# A nanobody at the surface of ribosomal protein bL21

The target is large ribosomal subunit protein bL21 from Corynebacterium aurimucosum: MYAIVKTGGKQYKVAEGDLVKVEKIEGEPGSSVALTPVLLVDGATVKSKAADLEKVSVSAEIVEQGKGPKIDILKYKNKTGYKRRLGHRQPVTTLKITGIK

The starting binder is a nanobody: QVQLAESGGGLVQPGGSLRLSCSASGGSFGYGRMGWYRQAPGKQRELVASIYPYNGGYTNYADSVKGRFTISRDNVEKRVYLEMNNLKPEDTAVYYCNARTFDDDYWGQGTQVTVSS

Modelled complex:
């Protein structure tokens, strides 16, 4: 069983127990957050209509507030100009998917 | 053990506006999906609007209220609001605040909204 959830304008495929990095969601580690389902797949059953999804619940726990992958600017630029900020990383939240039903 | 309390209901003429408010309290409530439902006499309770707790909150509305009603929430104060504009007689119902956790749904006692001349 898995769901597609939407947060921060992006969609993520999730299953119970997954660790997922998403755009920052406010909250402290240990907090529970409800995620917006846009699709549920449970064996042969597929729920995609709003009326069917109304009863679907996807819960997650905030594990970590951190930063995303480092961008290696030196790989993408000639070395003759002004240095750009190296190691920039976007704020992200690591979620553990605690339940889908 | 989430407790929900609605306010802001009343009698209003067609075309009028009301703002419903719902406060949430209780020690074990996490930040879940919040919503407003309504039940007219002799009818089943129906979803009016719902809102999720993150990134400005994703919202959903019943087709019958789109463009007239707006749901919003304040996660710090644990409140949810329903702005109702251009009210019609068919909006007459008891309006219930709802909080959904993974394990349970919680409901307020309801507030009456009556739209009549």
């Amino acid at each position: 069983m898995y769901a597609i959830v939407k947060t921060g304008g992006k969609q993520y495929k999730v299953a119970e127990g997954d660790l997922v990095k998403v755009e920052k969601i406010e909250g402290e580690p240990g907090s529970s957050v409800a995620l917006t389902p846009v699709l549920l797949v449970d064996g042969a059953t597929v729920k995609s209509k709003a009326a069917d999804l109304e009863k679907v619940s996807v819960s997650a726990e905030i594990v970590e507030q951190g930063k995303g992958p480092k961008i290696d600017i030196l790989k993408y630029k000639n070395k003759t100009g002004y240095k750009r900020r190296l190691g920039h990383r976007q704020p992200v939240t690591t979620l553990k998917i605690t339940g889908i039903k | 053990q989430v407790q929900l309390a609605e306010s802001g209901g009343g009698l209003v003429q067609p075309g009028g506006s009301l703002r419903l408010s719902c406060s949430a309290s209780g020690g074990s409530f996490g930040y879940g999906r919040m919503g407003w439902y309504r039940q007219a006499p002799g009818k089943q309770r129906e979803l009016v609007a719902s809102i999720y707790p993150y990134n400005g909150g994703y919202t959903n509305y019943a087709d019958s209220v789109k463009g007239r009603f707006t749901i919003s929430r304040d996660n710090v104060e644990k409140r949810v609001y329903l702005e109702m504009n251009n009210l019609k007689p068919e909006d007459t119902a008891v309006y219930y605040c709802n909080a959904r956790t993974f394990d349970d749904d919680y409901w307020g006692q309801g507030t009456q909204v009556t739209v009549s001349s």

Residues are numbered sequentially along each chain, without an antibody numbering scheme. The site includes the target's K6 and T7, its strand and loop from S31 to P37, a helical patch around E54, and strand residues S57, S59 and G99 to K101.

None of these binders has been made or tested, so every structure and outcome is a prediction. Each step mutates the incumbent, the best design so far.

## Binder positions 52 and 100

How does Y52R affect the thermodynamic favourability of binding?

Prediction: It goes down. The binder's Y52, in CDR2, lies against target A34, L35, T36 and P37. With arginine, the complex cannot be modelled reliably. A flexible, charged chain probably suits this largely nonpolar stretch less well than a ring.

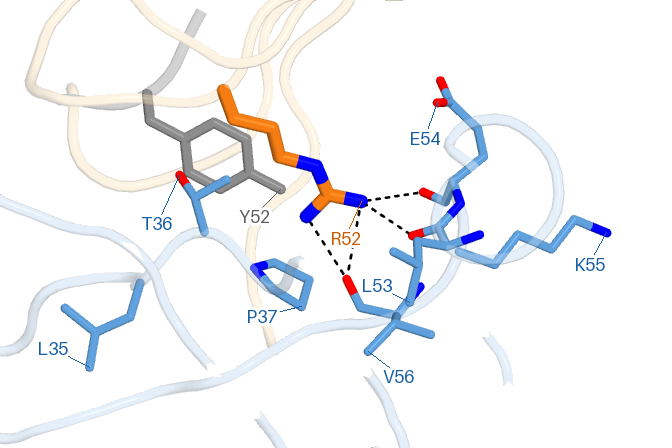
Y52R near target L35, T36 and P37, with the old side chain gray, the new one orange and the target's residues blue. Only one of the repeated predictions is pictured each time, with dashes for its possible hydrogen bonds; the discussion ignores those that don't recur across predictions.

What change in predicted affinity follows R100L?

Prediction: It falls. The binder's R100, in CDR3, hydrogen bonds to the backbone of target E54. Leucine's side chain cannot donate that bond, a likely reason, though the variant's placement is uncertain.

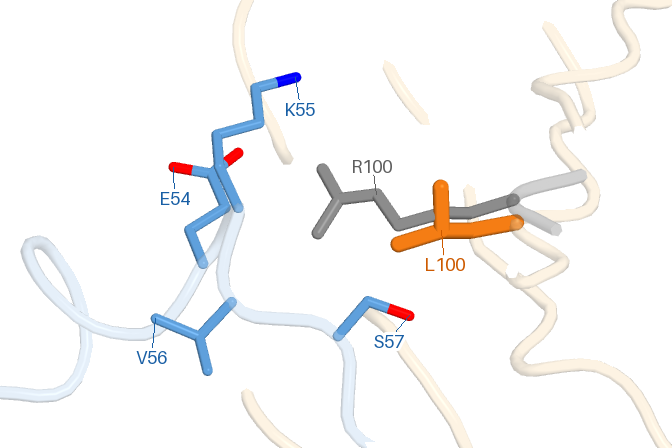
R100L near target E54, K55 and V56.

Does R100Y make this a better binder?

Prediction: No, a worse one. Tyrosine can donate a hydrogen bond, but no dependable model shows it reaching the backbone of target E54. Arginine's reach or charge may matter too.

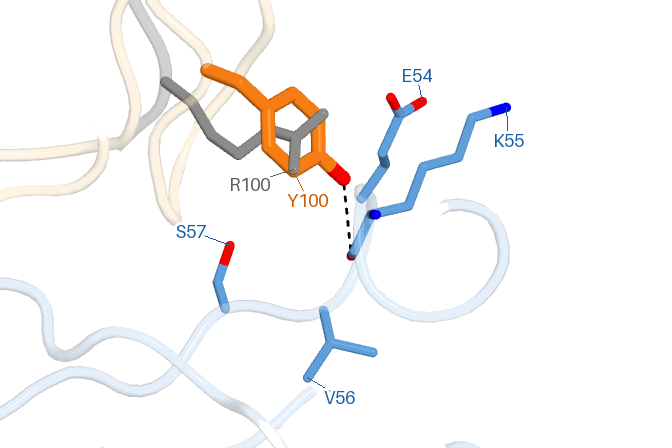
R100Y beside target E54 to S57.

Does Y52L give better affinity than the incumbent has?

Prediction: No, far poorer affinity. Leucine is nonpolar, yet the binder finds no clear position. Hydrophobicity alone seems insufficient to replace the ring against target A34 to P37.

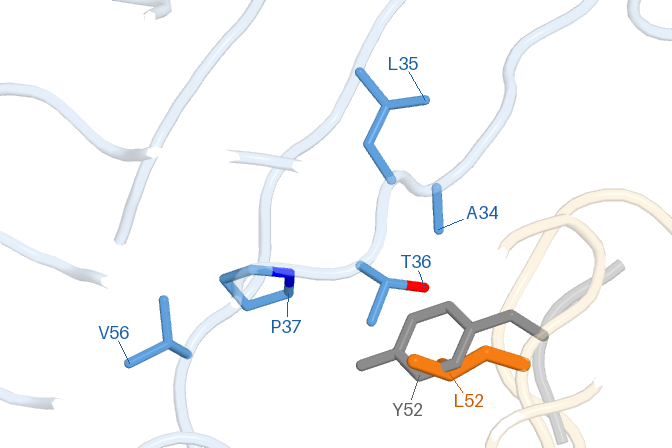
Y52L beside target A34 to P37.

## Across the CDR loops

What does P53Y+F102R do to the favourability of binding?

Prediction: It drops sharply. The binder's P53 only grazes target V33 and A34. Its F102 rests on target S57, S59 and G99 to K101, with a backbone hydrogen bond to K101. Arginine could repel that lysine, but the new arrangement is uncertain and either mutation could be responsible.

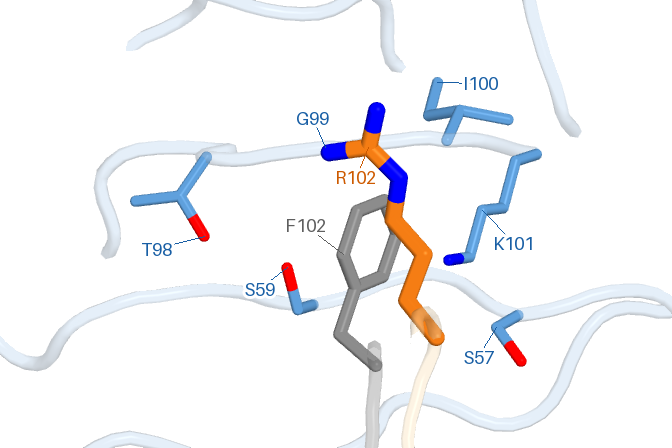
F102R, laid onto the earlier design's pose, near target S57, S59 and K101.

How does predicted affinity respond to Y31L+N55A?

Prediction: It falls. The binder's Y31, in CDR1, brushes target S32 to A34, while its N55 hydrogen bonds to target T7. Alanine removes the bonding amide, but the variant has no reliable model and the two effects cannot be separated.

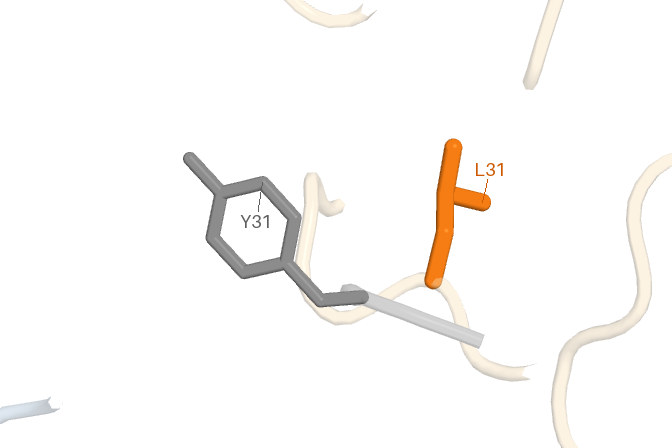
Y31L, laid onto the earlier design's pose, with no target residue close enough to draw.

Is the binder better with R33N+Y52V?

Prediction: No, much worse, with no settled placement. The binder's R33 makes only glancing contact with target A34 and E54. Losing the ring against target A34 to P37 fits the earlier results, although R33N may contribute.

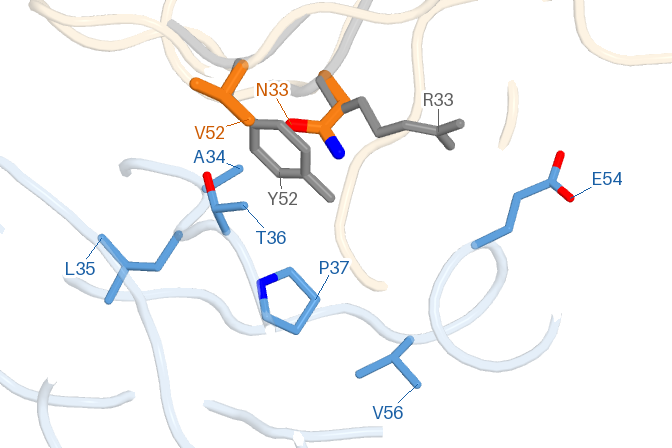
R33N+Y52V, laid onto the earlier design's pose, near target A34 to P37 and E54.

## Within CDR2, and back to position 100

Does G57D improve on the incumbent's affinity?

Prediction: No, affinity is poorer. The binder's G57 has no lasting target contact and the variant cannot be placed reliably, so contacts offer no explanation. The loop may need glycine's backbone freedom.

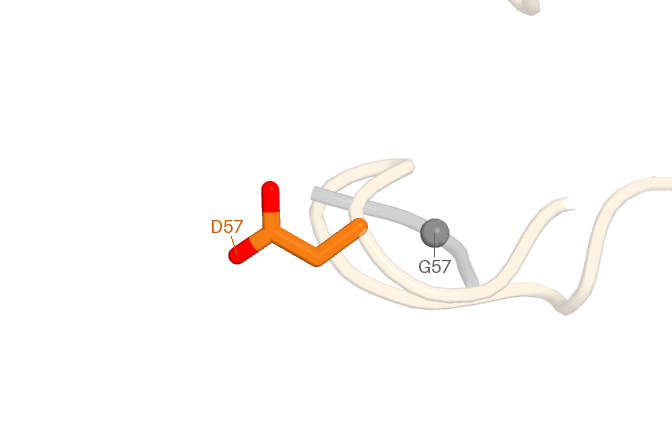
G57D, laid onto the earlier design's pose, with no target residue within drawing range.

How is the favourability of binding affected by Y52M?

Prediction: It goes down a long way, leaving the binder's position unclear. Methionine is pliable and nonpolar, but apparently no substitute for a broad, flat face against target A34 to P37.

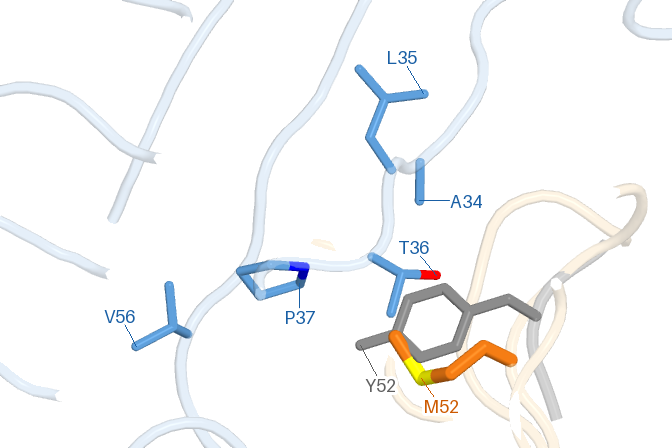
Y52M alongside target A34 to P37 and V56.

What happens to predicted affinity with P53G?

Prediction: It falls steeply, and no dependable complex emerges. The binder's slight contact here with target V33 and A34 hardly explains that. Proline's rigid backbone may hold the neighbouring CDR2 side chains in place.

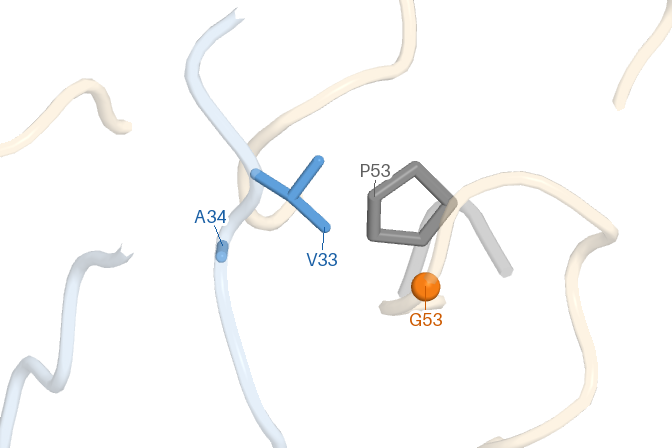
P53G, laid onto the earlier design's pose, beside target V33 and A34.

Does Y52F+R100H make a better binder?

Prediction: No, a worse one, of uncertain placement. Phenylalanine keeps a ring for target A34 to P37 but drops the hydroxyl, and histidine has less reach toward the backbone of target E54. Since R100 changes too, this does not establish that the hydroxyl matters.

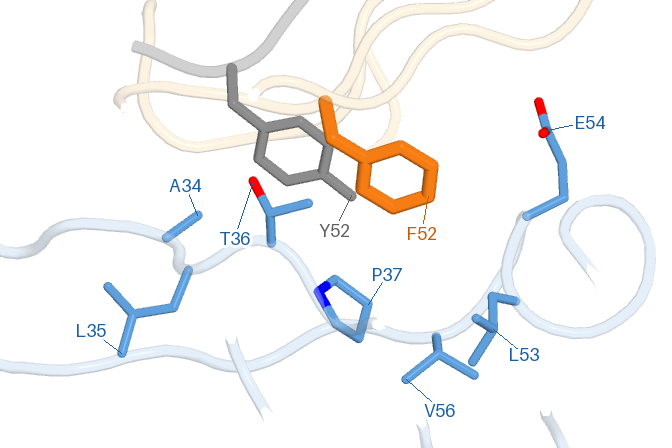
Y52F near target A34 to P37 and E54.

## Position 32 in CDR1

Does G32I give better affinity than the incumbent has?

Prediction: Yes, better affinity. The binder's G32 skims target A34, whereas I32 makes no steady target contact. Elsewhere, the binder's framework Y37 now presses against target E54. The benefit may be indirect, with isoleucine restricting the loop's shape. G32I is carried forward.

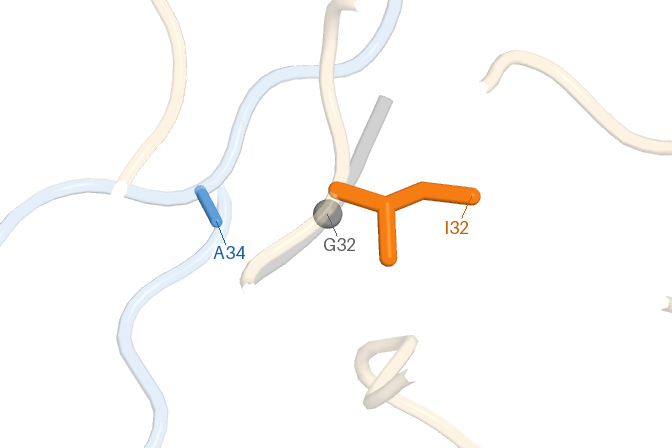
G32I near target A34.

## CDR2 tyrosines and F102

How does Y58R+F102I affect the favourability of binding?

Prediction: It drops greatly. The binder's Y58 lies against target K6, T7 and T36 and hydrogen bonds to the backbone of G9. Arginine brings positive charge near that lysine, while isoleucine removes the ring from the target's G99 to K101 strand. Either could hurt, and no reliable model distinguishes them.

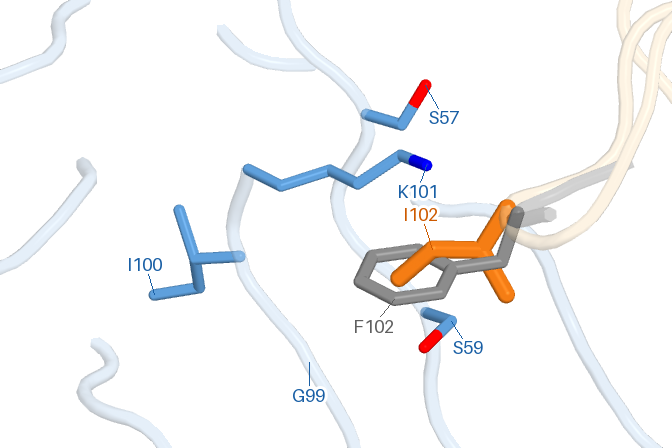
F102I near target S57, S59 and G99 to K101.

What change in predicted affinity follows Y54T+F102L?

Prediction: It falls sharply, with the placement unresolved. In this incumbent, the binder's Y54 contacts target I25 and V33 and hydrogen bonds to the backbone of A34. Threonine is much shorter, and leucine again removes the ring beside target G99 to K101. Suspicion grows around F102, but it is never mutated alone.

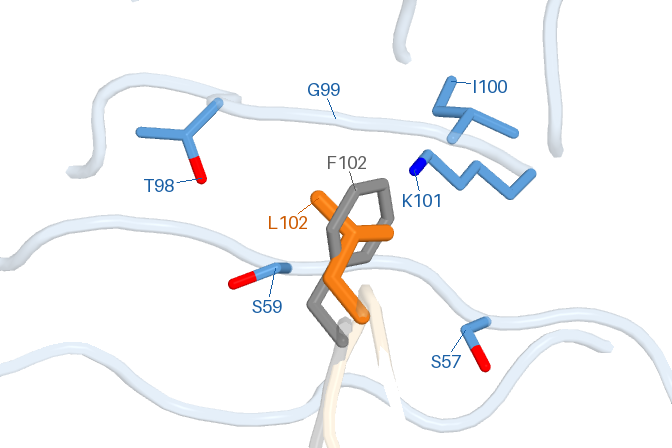
F102L beside target S57, S59 and T98 to K101.

## The two ends of CDR2

Does S50Y make this a better binder?

Prediction: Yes, it does. The binder's S50 has no steady target contact, but tyrosine reaches target E54 and lies against it. The binder's R33 also trades a salt bridge with E54 for a hydrogen bond to its backbone. The added packing plausibly outweighs the lost charge pair. S50Y joins G32I in the incumbent.

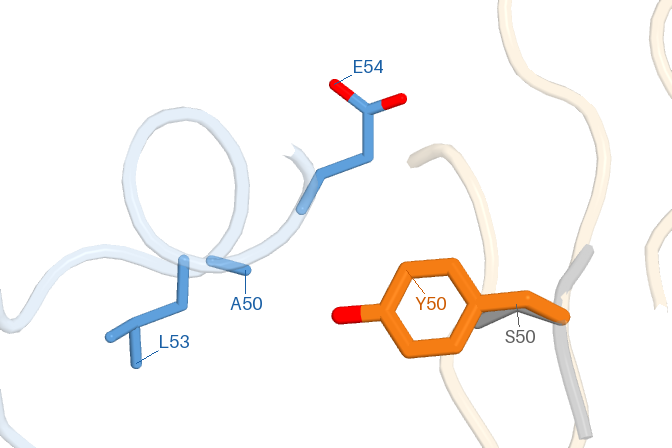
S50Y near target A50, L53 and E54.

Does Y54I+Y58D give better affinity than the incumbent has?

Prediction: Yes, better affinity. The binder's Y54, whose contacts shift between incumbents, now rests on target E26. Isoleucine instead meets target I25 and V33, a natural nonpolar match.

The binder's D58 gives up tyrosine's contact with target T7 and its bond to the G9 backbone. It stays against K6 and T36 and gains a hydrogen bond to T36. Its negative charge may suit the lysine, although no salt bridge is seen. Both mutations are kept, and neither can take the credit alone.

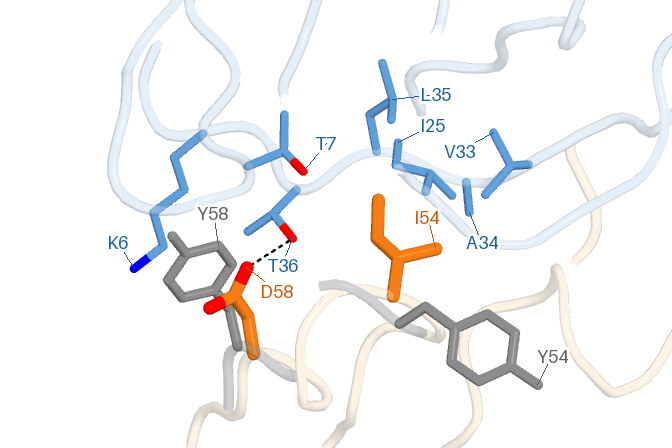
Y54I+Y58D among target K6, I25, V33 and T36.

## The whole interface

The best design carries G32I+S50Y+Y54I+Y58D. It is predicted to bind far better than the start, and its interface is modelled with confidence.

Its sequence is: QVQLAESGGGLVQPGGSLRLSCSASGGSFGYIRMGWYRQAPGKQRELVAYIYPINGGDTNYADSVKGRFTISRDNVEKRVYLEMNNLKPEDTAVYYCNARTFDDDYWGQGTQVTVSS

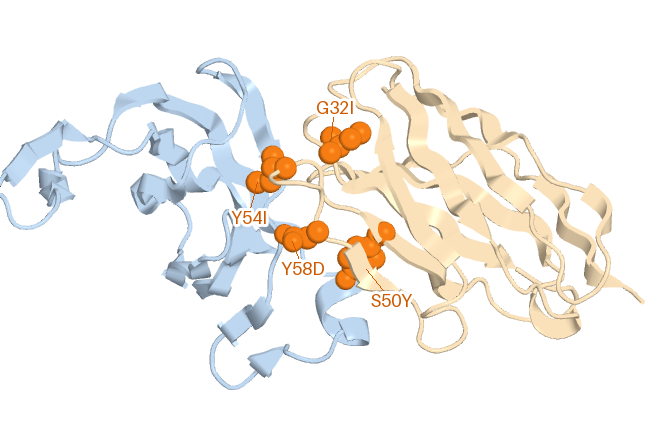
The final complex, with the target pale blue, the binder pale orange and the side chains that differ from the start as orange spheres.

## What this target wants

Along target A34 to P37, the predictions favour tyrosine at binder position 52, with proline at 53 and glycine at 57. In the final model, the binder's Y31 also lies along target S31 to V33 and makes a backbone hydrogen bond with A34. Isoleucine is preferred to glycine at binder position 32, despite making no steady contact.

Around target E54, the models favour packing from the binder's Y37, L47 and Y50. Binder Y37 also hydrogen bonds to this glutamate, while R33 and R100 bond to its backbone.

Nonpolar I54 against target I25 and V33 is favoured together with acidic D58 beside target K6 and T36. The binder's N55 keeps its bond to target T7, and its F102 covers target S57, S59 and G99 to K101.

The predictions argue against arginine or aliphatic side chains at binder position 52, leucine or tyrosine at 100, glycine at 53 and aspartate at 57. They also favour keeping F102, though that evidence comes only from paired mutations.